Designing a minibinder against a Nonlabens CIA30 domain protein

The starting design is a helical minibinder of 84 residues, modelled against the NADH:ubiquinone oxidoreductase intermediate-associated protein 30 (CIA30) domain-containing protein from Nonlabens. Every structure and binding effect described here is computed rather than measured.

Target sequence: MKKAITLIPTEITFGIHQYRYRWLPLDDKVTGGESTSKLELHHNRITYSGIIKNINNSAWSCMRSNKINQDLSTHTLVEIKLKTDGRPYAFEMEYNEGWQNEKLSFMIHTLPYRWTTVQLPIAEFKHMKFRQILDKELEKNVLSHILRYSFHVAEEITGPFQLEVEYIKFL

Starting binder: SVKRVRRAMRRLFGVLDKGLREIINKVKNAELRGRARTLLRRLLAAHAAGDNDEIINVLMDAQDLAEEVEDEDPSMDLDYILAQ

Co-folded model of the target and the binder:
């Protein structure tokens, strides 16, 4: 009998029964900036909001998951249901230890203030380091060792921001 | 400015030094205490070397540890580590 593979859940939701994923803000105050953010967990979504300030050449904020050690090598698509304020947001997947190491990134653009389901082909994610896209091919061994997920507020646009996420699904 | 970054690193060092020592002194789980000791050694070495990137790496690992500590003992208040 072929055993059904017990896959690590390939859907991230928000609510009282989803405790595998915990999300924390990380703001540019760790590099001398003054941006602020907060995360608010609701029954079926998370709200990530704050204020971006450009101080000391720092103008960024992110929300990051705990370490998850996920194998995504058999998946081809990331589907996210979200509502933005019209800013671009990057969805990112870390695969190295170290906060400045390269990661996979996909910039999301939507119309503001409406729930939208976006599809991000995994093959179209770009390797990024120090906010620069690297000219590298995405290999399956990278996808087999995903360590964290994050959303980043696109830099260089100051002022209030708000992102709401209902789910992230890997297909 | 250099002055702002230096102040940020001094603040982070203080938060981490206090938080990791609190975990070492109060947490019952020996594995979690061991991880905190390892992070404290990394923190002290990074501080002595002026290695700001490593201090931030320690922060991220300490946040993961703090979440696990709070999961085992909800009376531990480690928000000052988690809210960075």
């Amino acid at each position: 009998m072929k055993k059904a593979i017990t896959l690590i859940p390939t859907e991230i939701t928000f609510g009282i029964h989803q405790y595998r994923y915990r999300w924390l803000p990380l703001d540019d105050k760790v590099t001398g900036g003054e941006s602020t953010s907060k995360l608010e967990l609701h029954h079926n979504r998370i709200t990530y909001s704050g204020i971006i300030k450009n101080i000391n050449n720092s103008a960024w904020s992110c929300m990051r998951s705990n370490k998850i050690n996920q194998d995504l090598s058999t998946h081809t698509l990331v589907e996210i249901k979200l509502k933005t304020d019209g800013r671009p947001y990057a969805f990112e997947m870390e695969y190295n230890e170290g906060w400045q190491n390269e990661k996979l990134s996909f910039m999301i653009h939507t119309l503001p203030y409406r729930w939208t389901t976006v599809q991000l082909p995994i093959a179209e994610f770009k390797h990024m380091k120090f906010r620069q896209i690297l000219d590298k091919e995405l290999e399956k061994n990278v996808l087999s060792h995903i360590l964290r997920y994050s959303f980043h507020v696109a830099e260089e646009i100051t002022g209030p921001f708000q992102l709401e996420v209902e789910y992230i699904k890997f297909l | 400015s250099v002055k702002r970054v230096r102040r940020a690193m001094r603040r982070l060092f203080g938060v981490l030094d206090k938080g990791l020592r609190e975990i070492i002194n109060k947490v019952k789980n020996a594995e979690l205490r061991g991880r905190a000791r390892t992070l404290l050694r990394r923190l002290l070495a990074a501080h002595a070397a002026g290695d700001n990137d490593e201090i931030i790496n320690v922060l991220m690992d300490a946040q993961d540890l703090a979440e696990e500590v709070e999961d085992e003992d909800p009376s531990m208040d480690l928000d000052y580590i988690l809210a960075q």

Helix 3 supplies most of the interface. Its Ile56, Asn57 and Met60 gather around target Trp99, while its Asp61, Asp64, Glu67 and Asp71 form salt bridges across target Lys67, Arg148 and Arg22. Helix 1 pairs Arg4 with target Glu34, and helix 4 rests Leu82 against target Leu24.

1. Q: What does D64W, in helix 3, do? A: The calculation strongly disfavors it. Binder Asp64 forms a salt bridge with target Arg148, and the tryptophan mutant cannot be placed reliably. A bulky, neutral ring probably suits this basic patch poorly. The starting design remains the current lead.

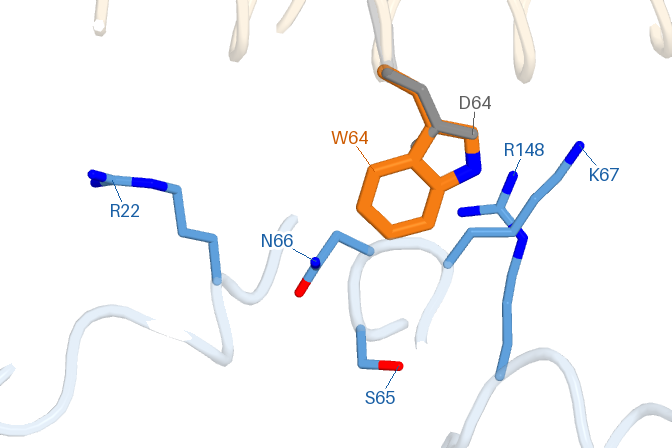
D64W overlaid on the earlier pose, with the old side chain gray, the new one orange and target residues, including Lys67 and Arg148, blue. The close-ups each come from a single predicted structure, whose polar contacts are dashed; the text goes by what most predictions agree on, which may be fewer bonds.

2. Q: How does D53G, earlier in that helix, fare? A: It is heavily disfavored and is dropped. Binder Asp53 only grazes target Trp99 and Gln100, yet the mutant has no dependable binding mode. Such faint contacts explain little, though glycine may loosen the helix.

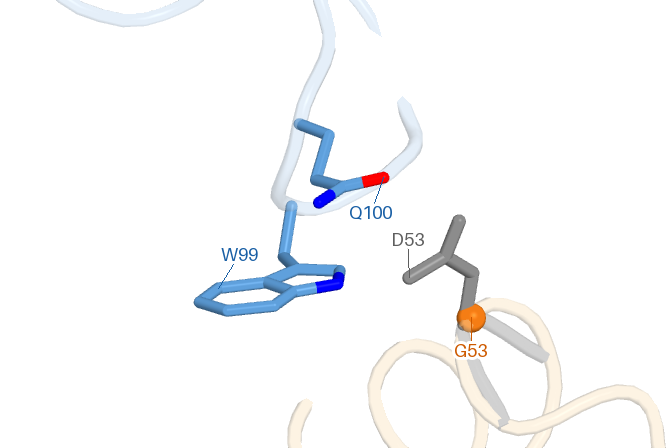
D53G overlaid on the earlier pose, beside target Trp99 and Gln100.

3. Q: What follows from Y80F, which removes a hydroxyl in helix 4? A: The calculation favors it, making this mutant the current lead. Neither ring keeps contact with the target, so the effect is presumably indirect. Elsewhere, binder Ile56 now meets target Val30, and binder Gln63 gains a hydrogen bond to target Arg64.

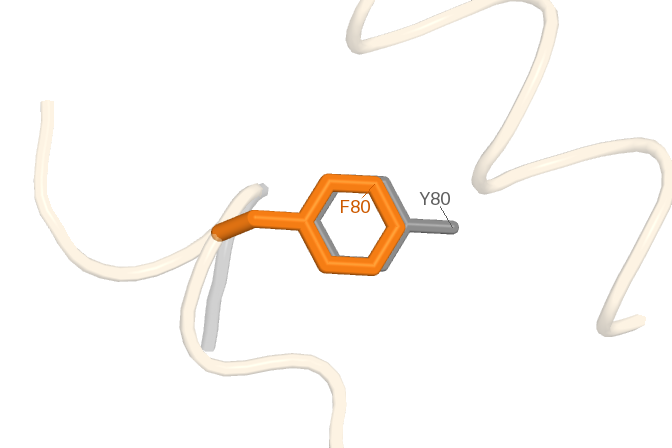
Y80F, with no target residue near enough to draw.

4. Q: What about reversing a helix 3 charge with D53K? A: This is strongly disfavored, so aspartate stays. In the current lead, Asp53 hydrogen-bonds to target Trp99, whereas the lysine mutant's placement is uncertain. A likely reason is that charged lysine cannot accept a hydrogen bond as a carboxylate can.

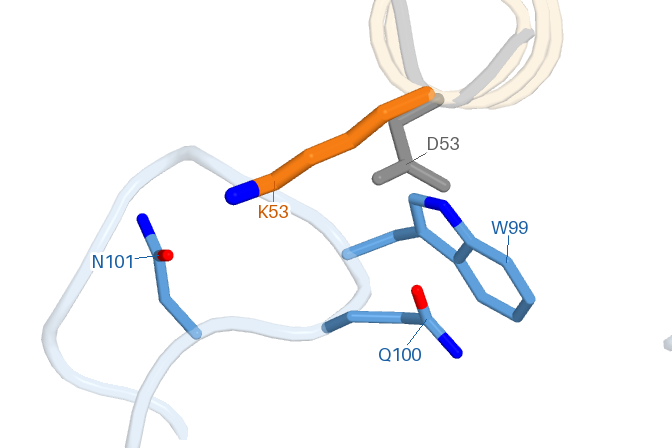
D53K overlaid on the earlier pose, near target Trp99, Gln100 and Asn101.

5. Q: How is L59K, also in helix 3, received? A: It is disfavored by a wide margin and set aside. Binder Leu59 just brushes target Leu26 and Val30, and with lysine no convincing complex emerges. A charge in these nonpolar surroundings may disturb the interface or the binder's own packing.

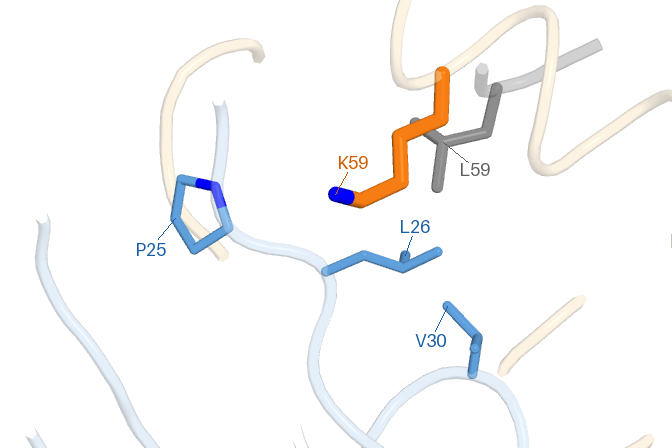
L59K near target Pro25, Leu26 and Val30.

6. Q: Does M60L, exchanging hydrophobic side chains next door, matter? A: Yes, the calculation sharply disfavors it. Binder Met60 lies against target Arg64, Trp99 and Arg148, while the mutant finds no reliable fit. Leucine's forked end may sit badly where a flexible chain fits. Methionine is kept.

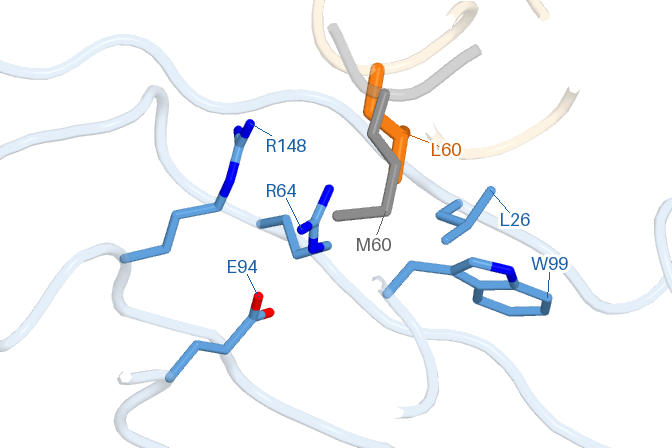
M60L among target Leu26, Arg64, Trp99 and Arg148.

7. Q: What does Q84Y do at the binder's C terminus? A: It is favored and joins the current lead. Binder Gln84 shares a backbone hydrogen bond with target Asp27; tyrosine instead bonds through its backbone to target Lys29 and lies against Lys29 and Val30. That added packing may help, but other contacts shift too. Binder Met9 replaces Leu12 against target Val30, binder Asn57 gains a hydrogen bond to target Gln100, and binder Asp61 loses a salt bridge to target Arg148.

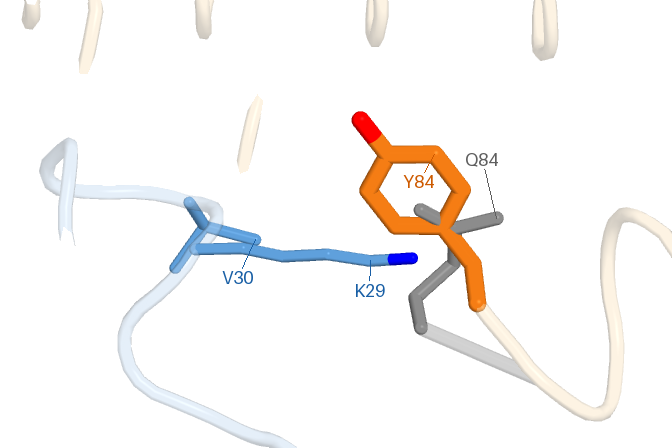
Q84Y beside target Lys29 and Val30.

8. Q: What happens when D61Q neutralizes an acid in helix 3? A: The mutant is strongly disfavored and goes no further. Binder Asp61 pairs with target Lys67, and with glutamine the binder has no trustworthy placement. An amide cannot form that salt bridge, which suggests the charge matters.

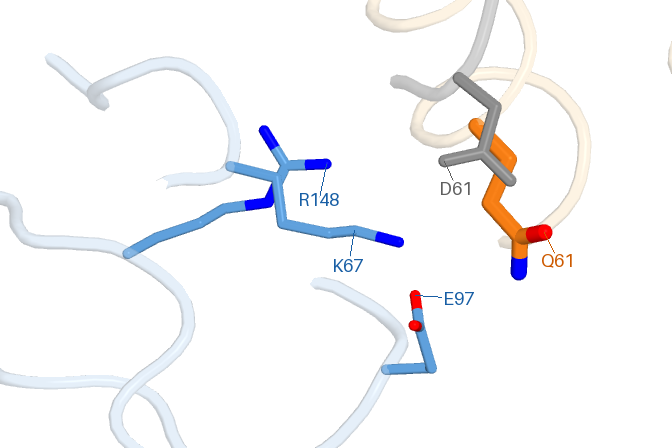
D61Q near target Lys67, Glu97 and Arg148.

9. Q: And D71W, farther along the helix? A: The calculation disfavors it, leaving the current lead unchanged. Binder Asp71 trades its salt bridge with target Arg22 for ring packing against target Tyr19 and Arg22. Binder Asp53 and Asn57 also lose contacts with target Gln100. The new packing apparently fails to repay these losses.

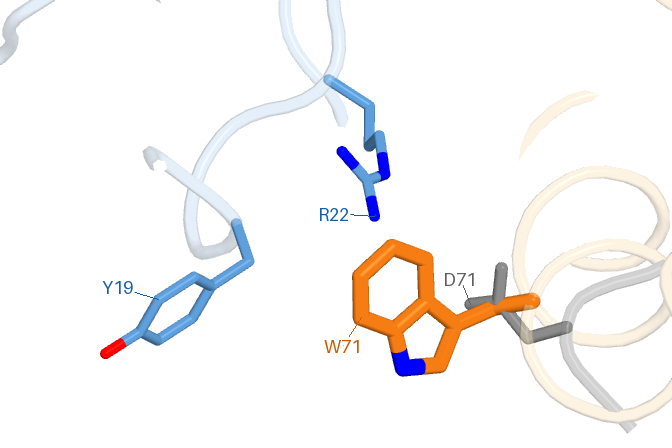
D71W beside target Tyr19 and Arg22.

10. Q: What comes of shortening a helix 3 amide with Q63N? A: It is neither favored nor disfavored, and glutamine stays. Asparagine still touches target Leu24 but lacks the hydrogen bond to target Arg64, while binder Asp64 gains contact with target Asn66. That hydrogen bond seems dispensable, or its loss is offset.

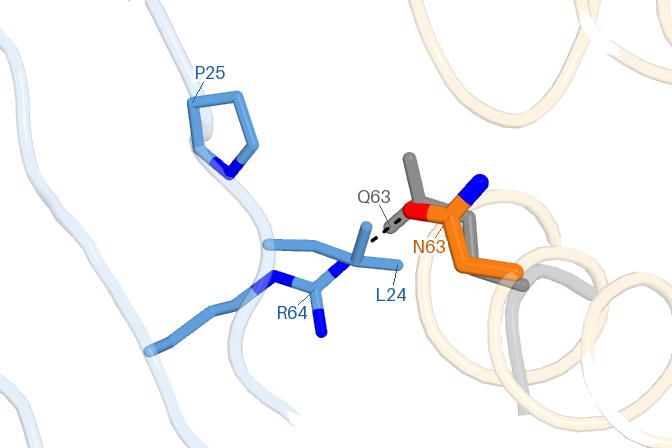
Q63N near target Leu24, Pro25 and Arg64.

11. Q: How does D53T compare with the current lead? A: It is heavily disfavored and discarded. Binder Asp53 hydrogen-bonds to target Trp99 and leans on Gln100. Threonine bonds to target Gln100 instead, and binder Asn57 loses its own bond to that residue. Together with glycine and lysine, this points to a need for aspartate's charge or geometry.

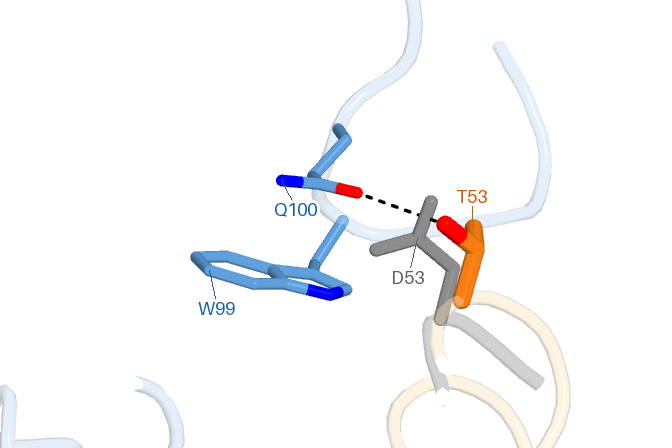
D53T beside target Trp99 and Gln100.

12. Q: What is the effect of E67F, an aromatic substitution in helix 3? A: Favored by the calculation, it is carried forward. By now binder Glu67 rests against target Arg22 and Leu24 without its initial salt bridge. Phenylalanine keeps both neighbors, and its ring plausibly suits the leucine and the arginine's flat face better. Binder Asp64 also picks up contact with target Asn66.

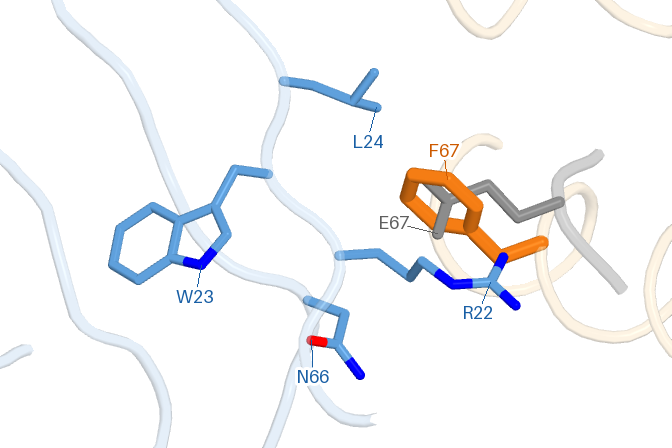
E67F near target Arg22, Leu24 and Asn66.

13. Q: What does the same ring do in M60F? A: Here it is disfavored, so methionine remains. Binder Met60 touches target Arg64 in this comparison, and phenylalanine reaches target Leu26 and Trp99 as well. However, binder Asp53 loses contact with target Gln100. The rigid ring may crowd the site despite touching more of it.

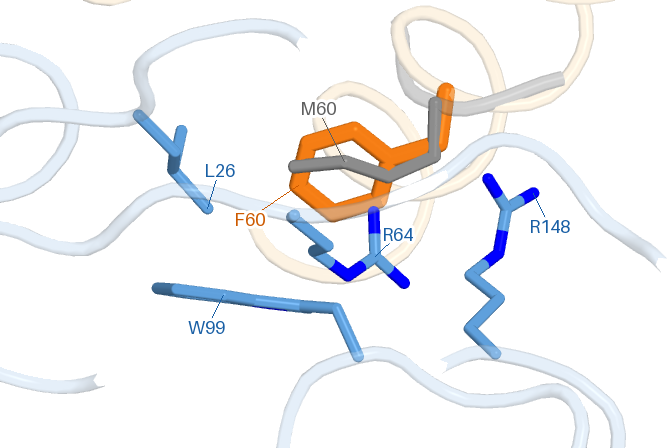
M60F among target Leu26, Arg64, Trp99 and Arg148.

14. Q: How do A66V in helix 3, A83R in helix 4 and the terminal Y84Q fare together? A: The calculation favors the trio, which enters the current lead. Binder positions 66 and 83 make no lasting target contact before or after. The restored Gln84 only skims target Lys29, giving up tyrosine's packing and backbone hydrogen bond. Binder Val5 gains contact with target Thr31, and binder Asp53 loses contact with target Gln100. These shifts do not explain the gain, and no single substitution can be credited.

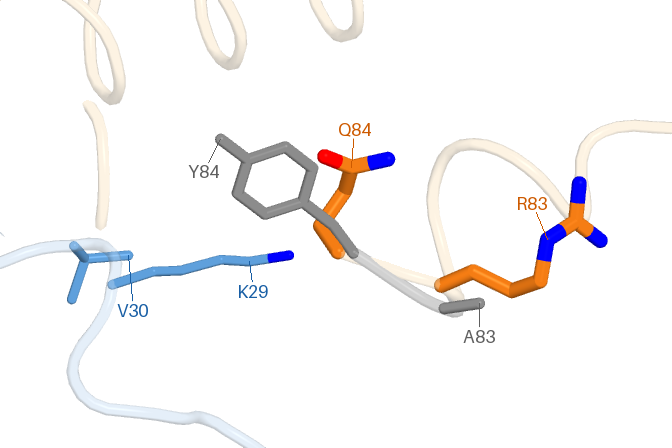
Y84Q and A83R with target Lys29 and Val30.

15. Q: What about R4K and A8Y in helix 1, combined with D64V in helix 3? A: The set is strongly disfavored and is not kept. Binder Lys4 retains the salt bridge to target Glu34 but no longer reaches Asn56, while binder Tyr8 touches target Val30 as well as Lys29. Binder Val64 meets target Arg22, giving up aspartate's salt bridge to Arg148, hydrogen bond to the Lys67 backbone and contact with Asn66. Several other contacts rearrange. Losing the acid is a plausible cause, given D64W, but the three effects cannot be separated.

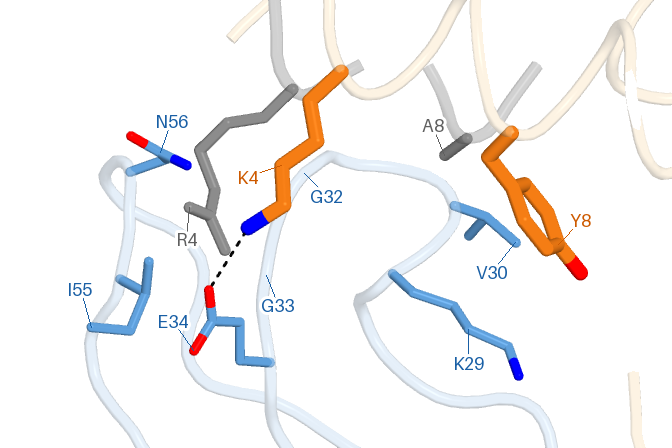
R4K and A8Y near target Lys29, Val30, Glu34 and Asn56.

16. Q: Where does M60I land? A: The calculation is about indifferent, and the current lead stands. Isoleucine keeps methionine's contacts with target Arg64 and Trp99 but not Arg148, which gains a salt bridge from binder Asp61. Binder Arg4 loses contact with target Asn56. Since isoleucine is tolerated where leucine and phenylalanine are not, shape probably matters beyond hydrophobicity.

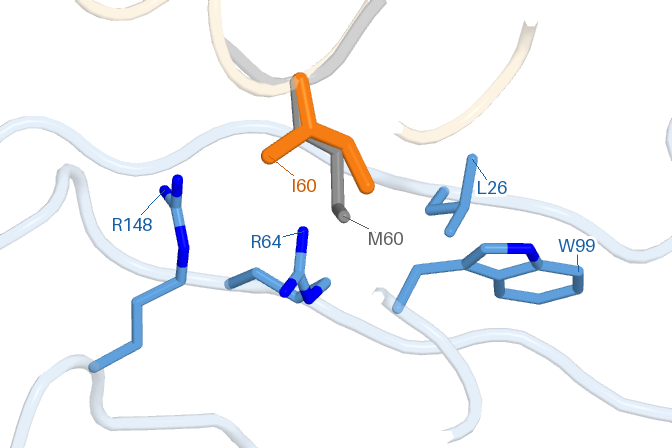
M60I among target Leu26, Arg64, Trp99 and Arg148.

The best design overall is mutant 14, which carries A66V, E67F, Y80F and A83R, with position 84 back to glutamine. The calculation favors it greatly over the start, and its interface is predicted with confidence.

Final binder: SVKRVRRAMRRLFGVLDKGLREIINKVKNAELRGRARTLLRRLLAAHAAGDNDEIINVLMDAQDLVFEVEDEDPSMDLDFILRQ

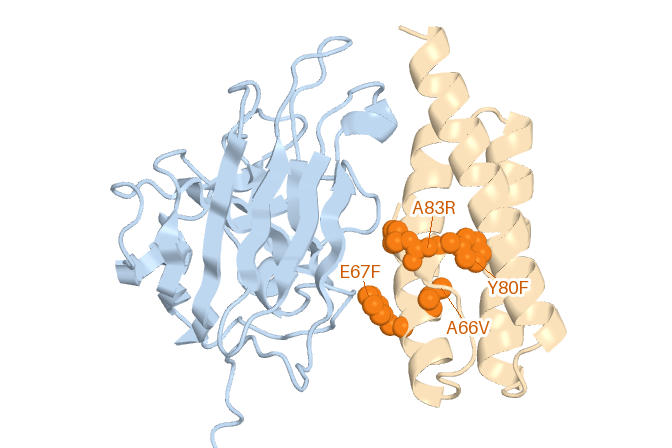
The final complex, with the target pale blue, the binder pale orange and side chains that differ from the start as orange spheres.

The predictions favor a binder whose helix 3 offers aspartates at 61, 64 and 71 to target Lys67, Arg148 and Arg22, and another at 53 to target Trp99. Among these acids they favor nonpolar side chains: leucine over lysine at 59, methionine or isoleucine at 60, and phenylalanine at 67 against target Arg22 and Leu24. Binder position 63 accepts either amide. Helix 1 adds packing along target Lys29 to Gly32 and a salt bridge to Glu34. Binder Phe80 is favored without steady target contact, as are Val66 and Arg83 when introduced together with Gln84.

The changes to avoid, by these predictions, are replacing an acid that holds a salt bridge or hydrogen bond, putting lysine at 59, and using leucine or phenylalanine at 60.